The target is the ADF-H domain-containing protein from Chara braunii.

Target sequence: MAMLASAYTVEKECKLRFLELQRHKEYPYITYKIDRRAKTVIVDKCGRLGEGYDDLIAALPENEPRYAVFDYDYTTPDNCEKSKIIFIFWSPDKTGVRTKMVYALSRNQVREELDGVQIELQATEVSELDLEIIKAKAR

Starting nanobody, numbered sequentially along the chain: DVQLVESGGGVVQPGGSLRLSCVASGYISSFPYMGWYRQAPGKEREKVAHIYKNGNTRYADSAKGRFTISRDESKNTVYLQMNSLRPEDTAAYYCRALEFGSSGSYWGQGTLVTVSS

In silico complex, binder last:
Amino acid sequence: MAMLASAYTVEKECKLRFLELQRHKEYPYITYKIDRRAKTVIVDKCGRLGEGYDDLIAALPENEPRYAVFDYDYTTPDNCEKSKIIFIFWSPDKTGVRTKMVYALSRNQVREELDGVQIELQATEVSELDLEIIKAKAR
Amino acid sequence: DVQLVESGGGVVQPGGSLRLSCVASGYISSFPYMGWYRQAPGKEREKVAHIYKNGNTRYADSAKGRFTISRDESKNTVYLQMNSLRPEDTAAYYCRALEFGSSGSYWGQGTLVTVSS
Repeated sequence: MAMLASAYTVEKECKLRFLELQRHKEYPYITYKIDRRAKTVIVDKCGRLGEGYDDLIAALPENEPRYAVFDYDYTTPDNCEKSKIIFIFWSPDKTGVRTKMVYALSRNQVREELDGVQIELQATEVSELDLEIIKAKAR
Repeated sequence: DVQLVESGGGVVQPGGSLRLSCVASGYISSFPYMGWYRQAPGKEREKVAHIYKNGNTRYADSAKGRFTISRDESKNTVYLQMNSLRPEDTAAYYCRALEFGSSGSYWGQGTLVTVSS
């Protein structure tokens, strides 16, 4: 069977909220989900100032994928403050195959809308999102 | 509601050992993440170690080589075996658990560890 596979459209709010995170640090993270009925990628949650990486992890559902961006702030060994934007594709094992496929097919379209992502992670379970993995990739 | 109850704290001499336990009530099966934190008098709370449901562990530099975190999935319990204890390990030790889809994490009330001669 040939499936007509195409990426879902990305709702304009997704890029708007990303720019607010990227340019103004309005949110520490944003999660995105697919609206299967509308066949679009939409904003799921914008984190509040004061929330951190553990709050992003807590916001992920156990049985449904998400895309996410995280504004990772860190200090280098020579005391320079830096940040990097991390893109996360959360695709948990408890997700049905069709749902995983829809998210996988739309991943590149979402990433192209979120210009300025510097590090990308994919995870099927929470230990693959450990902050030490991010630290290692950020150097 | 989930409640975390720590036990196993006490007074021990330098070089001694203690084993902390944390039992999660209200959920039998799992948290994807459980960990131990500590807060010494006048200091900020700091992570000591954490363990994922799949058994993967991480340790703070101050704990590496001396402390071992483990969990018993059947009892919803996490342990911290503390060896070669030093006076700077004196602190209140807190258990933490993370639950999917929540707006936060759960914390225990703490158990006091005092290392002194």

All structures and binding outcomes here come from computed models, and none has been measured.

## Variant 1: position 56

What does N56→T, in the binder's CDR2, do to predicted affinity?

Result: Predicted affinity rises. N56 makes a hydrogen bond to S127, in a target helix, whereas threonine only grazes that residue. The contacts do not explain the gain, though it suggests that this hydrogen bond is dispensable. T56 is carried forward.

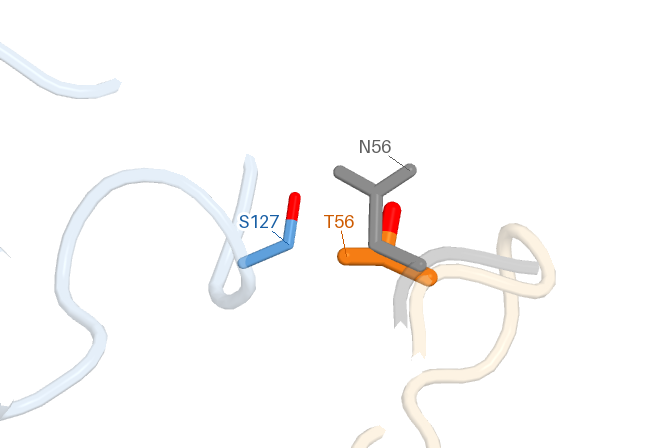
N56→T beside target S127, with the old side chain in gray, the new one in orange and the target in blue. Each close-up shows one of several predicted models, with close polar atoms joined by dashes; the discussion ignores those that don't recur across predictions.

## Variant 2: positions 32 and 98

With T56 in place, how does the binder fare with P32→A in CDR1 and L98→I in CDR3?

Result: The pair gives a predicted gain. Alanine rests against target V126, as proline did. Position 98 keeps its contact with target D54 but trades I57 for A58 along the same helix. Elsewhere, binder Y33 and Y37 gain hydrogen bonds to D54, and binder T56 now packs against target S127.

Removing the proline ring or moving the side-chain branch at 98 may let the neighboring residues settle better, but neither change can be credited alone. Both are kept.

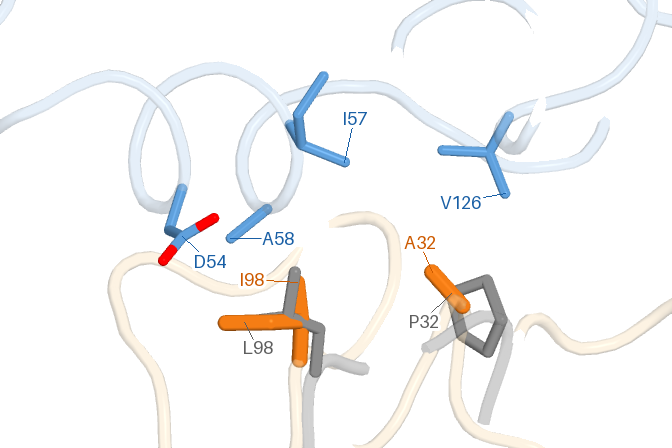
L98→I and P32→A with target D54, I57, A58 and V126.

## Variant 3: position 54

What happens when the small polar side chain at CDR2 position 54 becomes aromatic, in N54→F?

Result: Predicted affinity is about the same. The asparagine's hydrogen bond to target S127 gives way to phenylalanine packing against E125, in a target loop, and binder Y33 picks up packing on target D54. The new contacts may simply offset the lost one. The best design so far keeps N54.

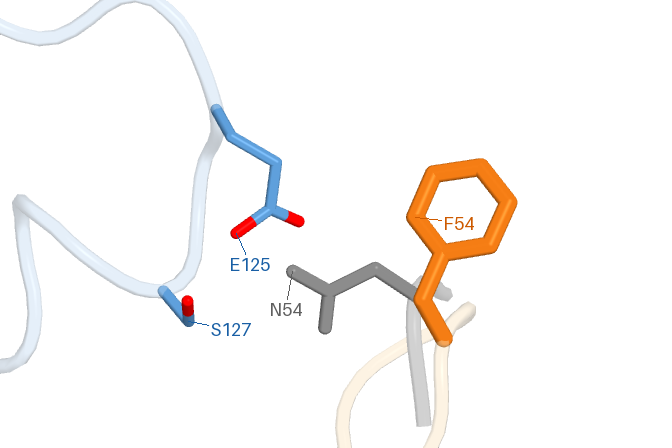
N54→F with target E125 and S127.

## Variant 4: position 100

How does the model respond to F100→G in CDR3?

Result: Predicted affinity falls sharply. The phenylalanine ring lies against target E62, W90 and V126, which come from a loop, a strand and a helix. Glycine has no side chain to span them and only brushes target A58.

Binder R96 gains a salt bridge to target D55 and binder Y33 packs on target D54, but these do not compensate. The likely cost is an unfilled hydrophobic patch, perhaps with a looser CDR3 as well. F100 stays.

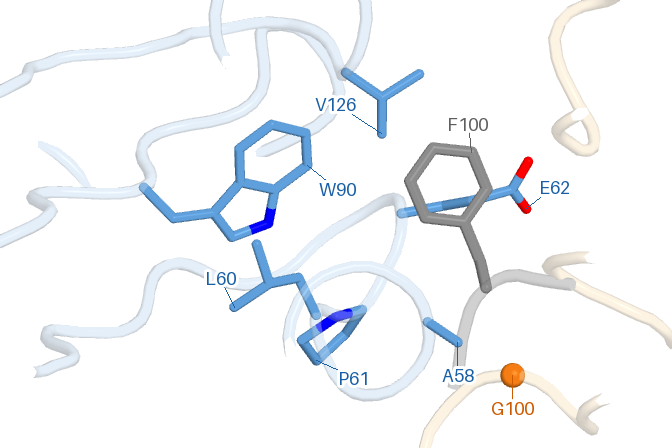
F100→G with target A58, L60, P61, E62, W90 and V126.

## Variant 5: position 102

Does a long, positively charged side chain in CDR3, from S102→R, alter the prediction?

Result: The change is predicted to be harmless, with no real gain. Serine and arginine make the same backbone-to-backbone hydrogen bond with target A58. Because that bond uses no side-chain atoms, the position can plausibly accept quite different residues. A new hydrogen bond from binder S103 to target K45 and added packing of binder Y33 on target D54 bring no clear benefit. S102 is retained.

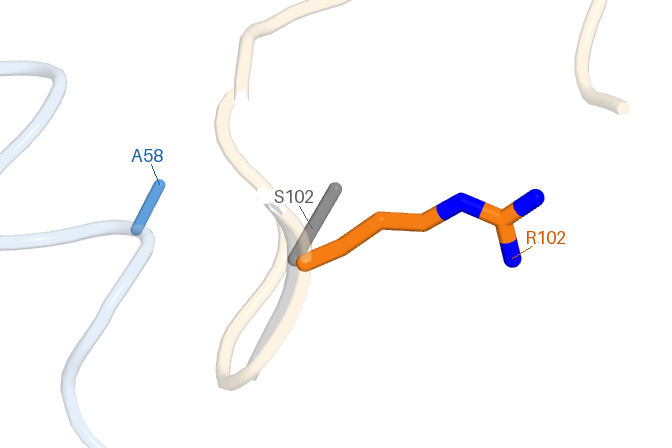
S102→R beside target A58.

## Variant 6: position 54

What does a positive charge in CDR2, from N54→R, do?

Result: Predicted affinity holds roughly steady. Arginine gives up the hydrogen bond to target S127, packs against target E125 and forms a salt bridge with target D93. A close approach of like charges, binder K53 and target K94, also disappears.

This looks favorable, yet exposed salt bridges often add little because water already stabilizes both partners. With asparagine, phenylalanine and arginine faring alike, position 54 appears tolerant. N54 remains.

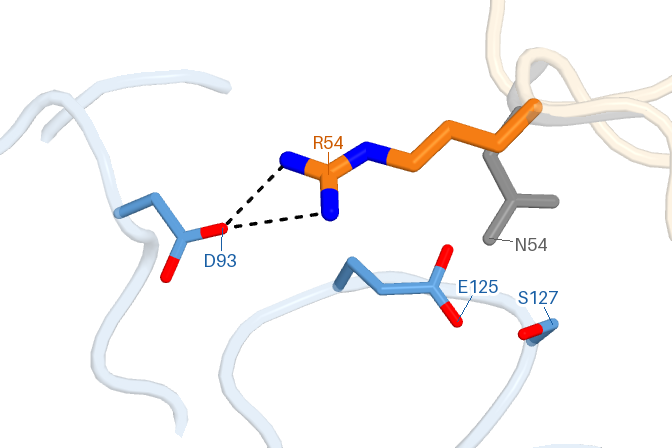
N54→R with target D93, E125 and S127.

## Variant 7: positions 56 and 98

What follows from combining T56→K in CDR2 with I98→V in CDR3?

Result: The variant is more likely to bind, by the model. Lysine packs against target S127, as threonine did. Valine, although smaller than isoleucine, keeps target D54 and A58 and adds I57. Binder Y33 gains packing on target D54 and V126, and binder R58 reaches target I133, while binder N54 loses its hydrogen bond to S127.

A shorter side chain at 98 may let the binder sit closer to the helix, and lysine may suit the acidic surroundings of S127. Their separate contributions are unknown, and both are carried forward.

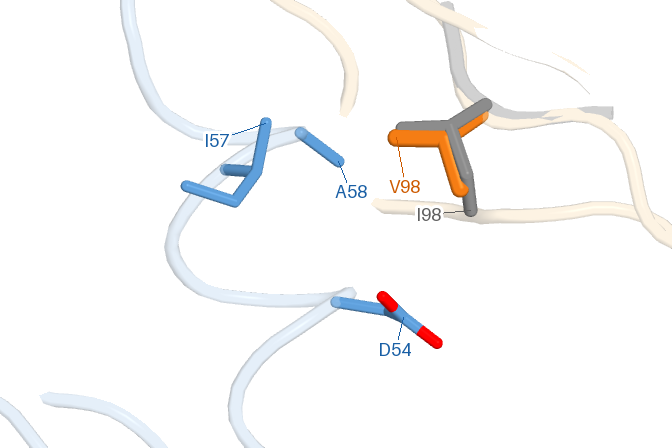
I98→V with target D54, I57 and A58.

## Variant 8: positions 56 and 58

How does CDR2 respond when two positive residues become hydrophobic, in K56→I and R58→L?

Result: There is little change in predicted affinity. Isoleucine still packs on target S127, and leucine keeps the contact with target D130 while losing I133. In the binder's framework, K47 gains a salt bridge with target E132, while binder A32 loses contact with target V126.

Neither positive charge seems essential as long as the side chains still pack, although one change could be masking the other. The best design so far keeps K56 and R58.

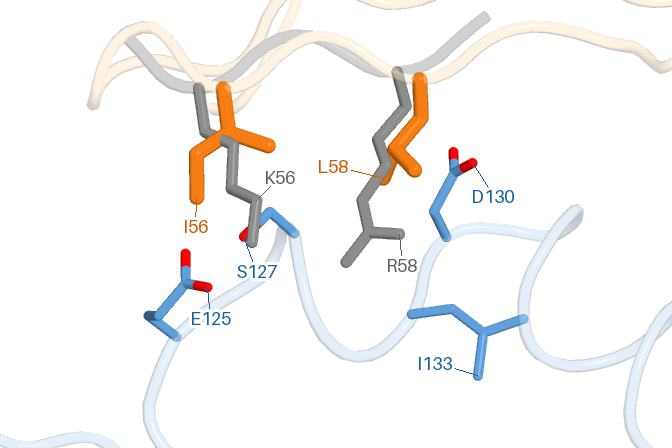
R58→L and K56→I with target E125, S127, D130 and I133.

## Variant 9: positions 52 and 100

What is the effect of Y52→R in CDR2 together with F100→Y in CDR3?

Result: The predicted loss is large. The model cannot place this binder reliably, so its new contacts are unknown. Before the changes, Y52 packs against target V126, S127 and D130 and makes a hydrogen bond to D130, while F100 covers target E62, W90 and V126.

Arginine may be a poor substitute for the broad ring at 52, and an added hydroxyl at 100 may be hard to bury. Either or both could be responsible, and neither is kept.

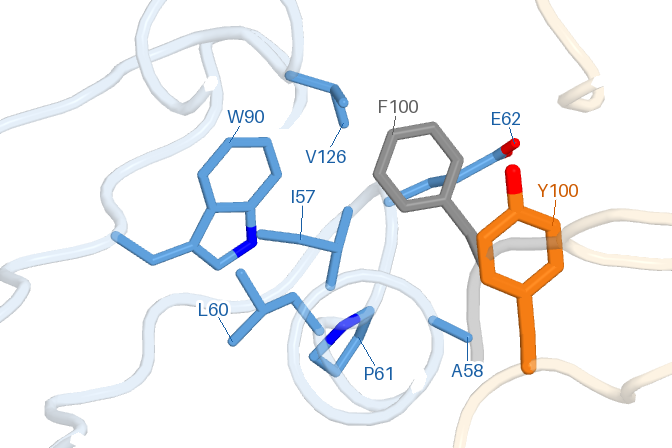
F100→Y with target I57, A58, L60, P61, E62, W90 and V126.

## Variant 10: position 100

What happens with a compact hydrophobic residue in CDR3, from F100→V?

Result: Predicted affinity is much lower, and no dependable binding pose emerges. Valine is nonpolar like phenylalanine, but it is short and branches next to the backbone. It probably cannot reach across the surface formed by target E62, W90 and V126, so hydrophobic character alone seems insufficient here. F100 stays in the best design so far.

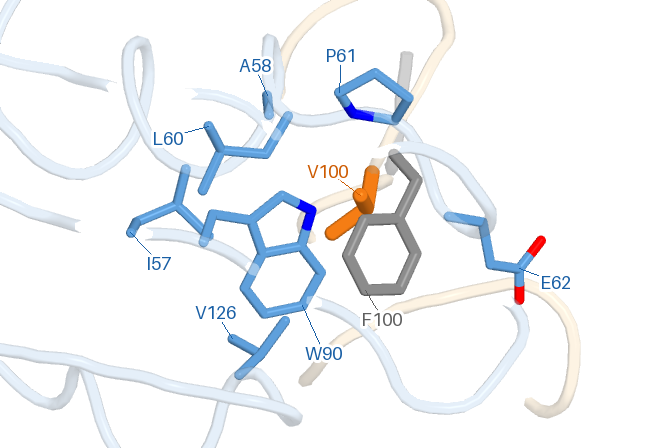
F100→V with target I57, A58, L60, P61, E62, W90 and V126.

## Variant 11: positions 56 and 98

How does the design fare when K56→N and V98→L restore two starting residues?

Result: The pair is predicted to be very harmful. Locally, little looks amiss: asparagine packs against target S127 and adds a hydrogen bond to it, and leucine touches target D54, I57 and A58, just as valine does. Binder R58 even gains a hydrogen bond to the S127 backbone.

The losses lie elsewhere. Binder Y33 stops packing on target I57 and V126, and binder S102 loses its backbone bond to A58. The longer leucine may push its neighbors away from the target, but this variant cannot separate the two changes. K56 and V98 remain.

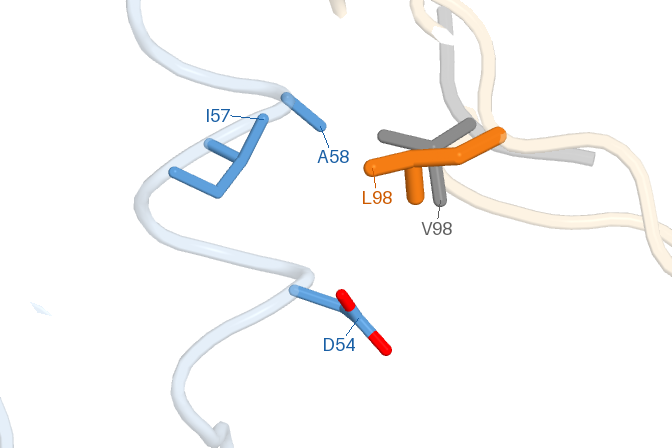
V98→L with target D54, I57 and A58.

## Variant 12: position 33

What does Y33→F, which removes a single hydroxyl group from CDR1, do to the prediction?

Result: Predicted affinity falls steeply. Tyrosine makes a hydrogen bond to target D54 and packs against D54, I57 and V126. Phenylalanine still touches D54 and I57, but cannot form the hydrogen bond and no longer meets V126. Binder V98 also loses its packing on D54 and I57.

The hydroxyl probably both satisfies the aspartate and holds the ring where it supports the surrounding contacts. Y33 is retained.

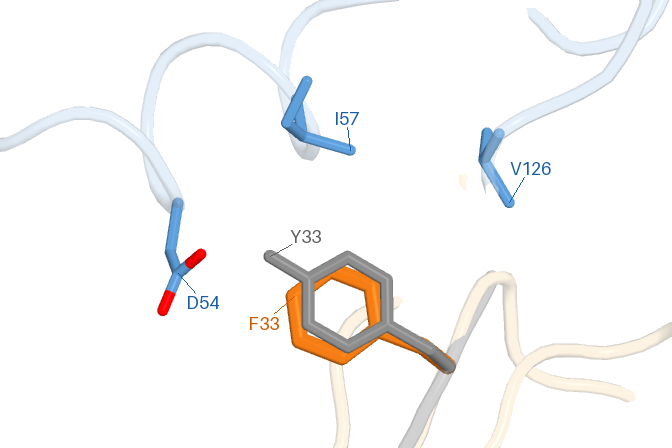
Y33→F with target D54, I57 and V126.

## Variant 13: position 58

What is the outcome of R58→G in CDR2?

Result: The binder is far less likely to bind, by the model. Arginine packs against target D130 and I133, whereas glycine makes no consistent contact. Binder A32 and Y33 both lose target V126, and binder K47 switches its salt bridge from target D130 to D54, hinting at a shifted binder. Binder N54 regains its hydrogen bond to target S127.

Since leucine is tolerated at 58 in variant 8, the loss probably reflects missing bulk or a more flexible backbone rather than missing charge. R58 stays.

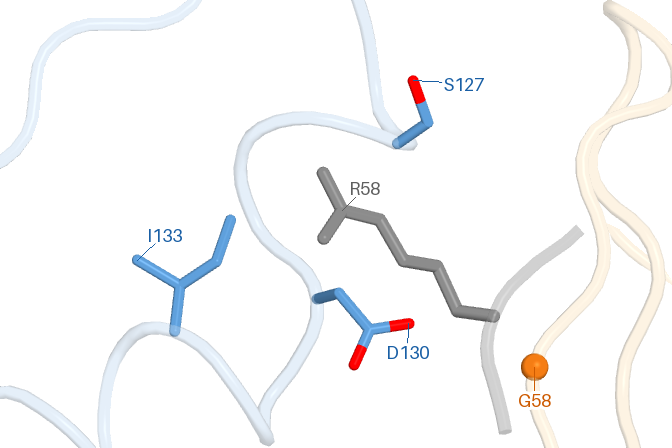
R58→G with target S127, D130 and I133.

## Variant 14: position 100

How does a branched aliphatic side chain from F100→L compare with the aromatic ring in CDR3?

Result: Predicted affinity is higher. Leucine keeps the contacts with target E62 and V126 and exchanges W90 for I57. Binder R58 loses its packing on target I133, without cancelling the gain.

Leucine extends farther than glycine or valine and is not flat like phenylalanine, so it may fit more snugly between the nonpolar I57 and V126. The position appears to need hydrophobic reach, but not a ring. L100 is carried forward.

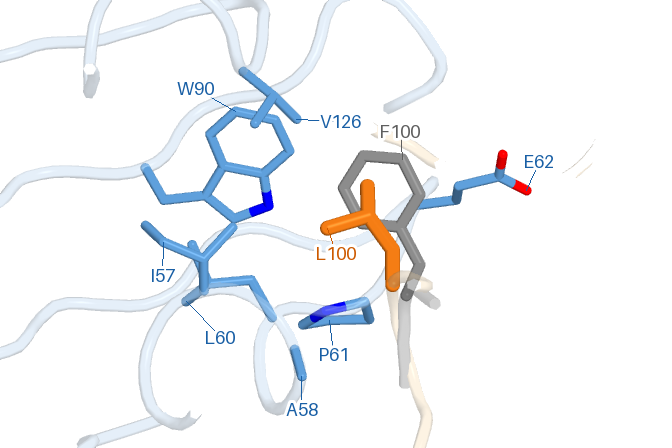
F100→L with target I57, A58, L60, P61, E62, W90 and V126.

## Variant 15: position 98

With L100 in place, what does V98→L do on its own?

Result: It causes a large predicted loss. Leucine keeps target D54 and A58 but loses I57, and binder Y33 loses its packing on target D54, I57 and V126. Binder N54 forms a hydrogen bond to target S127, which does not make up for this.

Y33 also loses packing in variant 11, and here the leucine alone is responsible. A compact residue branched near the backbone probably leaves room for the tyrosine to lie against the target. V98 remains.

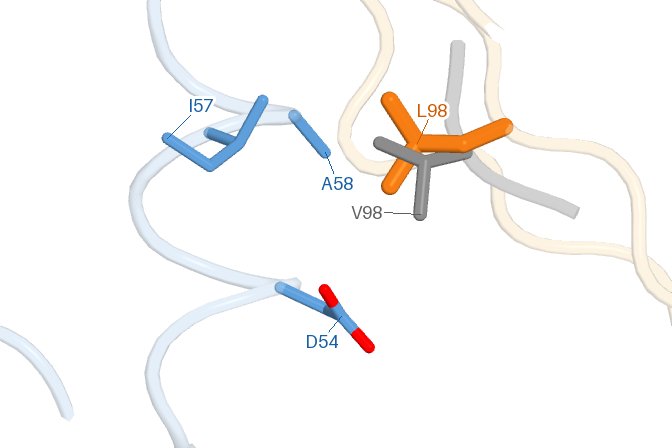
V98→L with target D54, I57 and A58.

## Variant 16: positions 52 and 102

What happens with Y52→L in CDR2 and S102→G in CDR3?

Result: Predicted affinity falls a long way, and the model finds no convincing placement for the binder. Leucine cannot make the tyrosine's hydrogen bond to target D130 and may cover V126 and S127 less well. Glycine could in principle keep the backbone bond to target A58, but may loosen the loop.

Both variants that replace Y52 fare badly, which casts suspicion on that position, though each includes another change. Neither change is adopted.

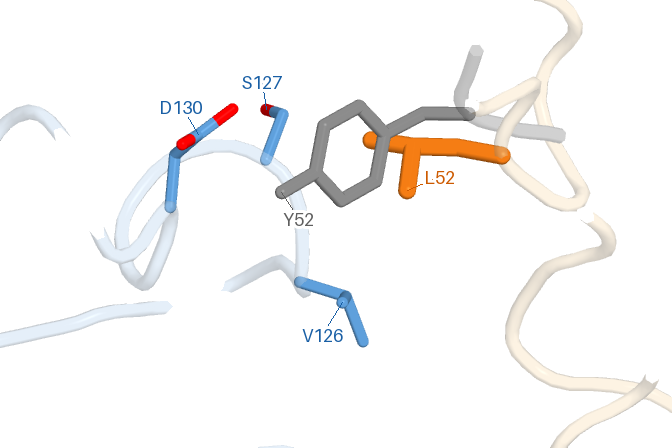
Y52→L with target V126, S127 and D130.

## What this target wants

The best design overall is variant 14, which differs from the start by P32→A, N56→K, L98→V and F100→L. Its predicted affinity is much higher than the starting nanobody's, and its interface is modelled with confidence.

Final sequence: DVQLVESGGGVVQPGGSLRLSCVASGYISSFAYMGWYRQAPGKEREKVAHIYKNGKTRYADSAKGRFTISRDESKNTVYLQMNSLRPEDTAAYYCRAVELGSSGSYWGQGTLVTVSS

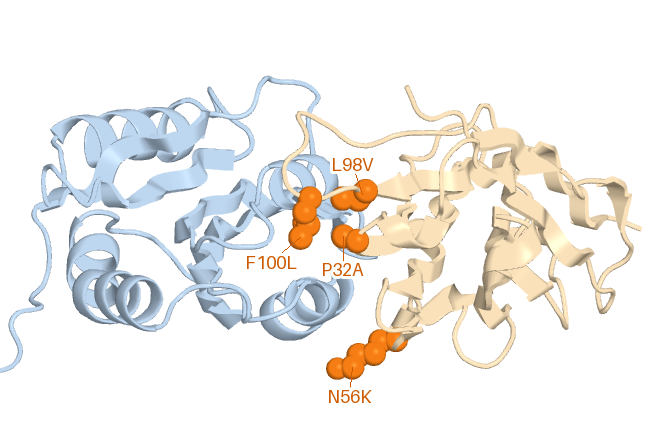
The whole final complex, with the target in pale blue, the binder in pale orange and the side chains that differ from the start as orange spheres.

The predictions favor close packing across target I57, A58 and V126, flanked by polar contacts to target D54 and D130. On the binder, this means tyrosine at 33 for both its ring and its hydroxyl, a compact valine at 98, and a hydrophobic side chain with reach at 100, where leucine does best among those tried. Binder Y37 and R96 also engage D54, and the backbone of binder G101 and S102 bonds to target A58, with G101 also bonding to L60.

Around target D130, the predictions favor keeping binder Y52 and a substantial side chain at 58, alongside the polar contacts of binder H50 and K47. Binder K56 forms a salt bridge with target E125 in the final model, though its charge seems optional. Binder positions 54 and 102 accept larger residues without benefit.

The changes to avoid, by the model, are phenylalanine at 33, glycine at 58, leucine at 98, glycine or valine at 100, and probably replacement of Y52. Extra hydrogen bonds or salt bridges at the edges do not make up for disturbed packing in the center.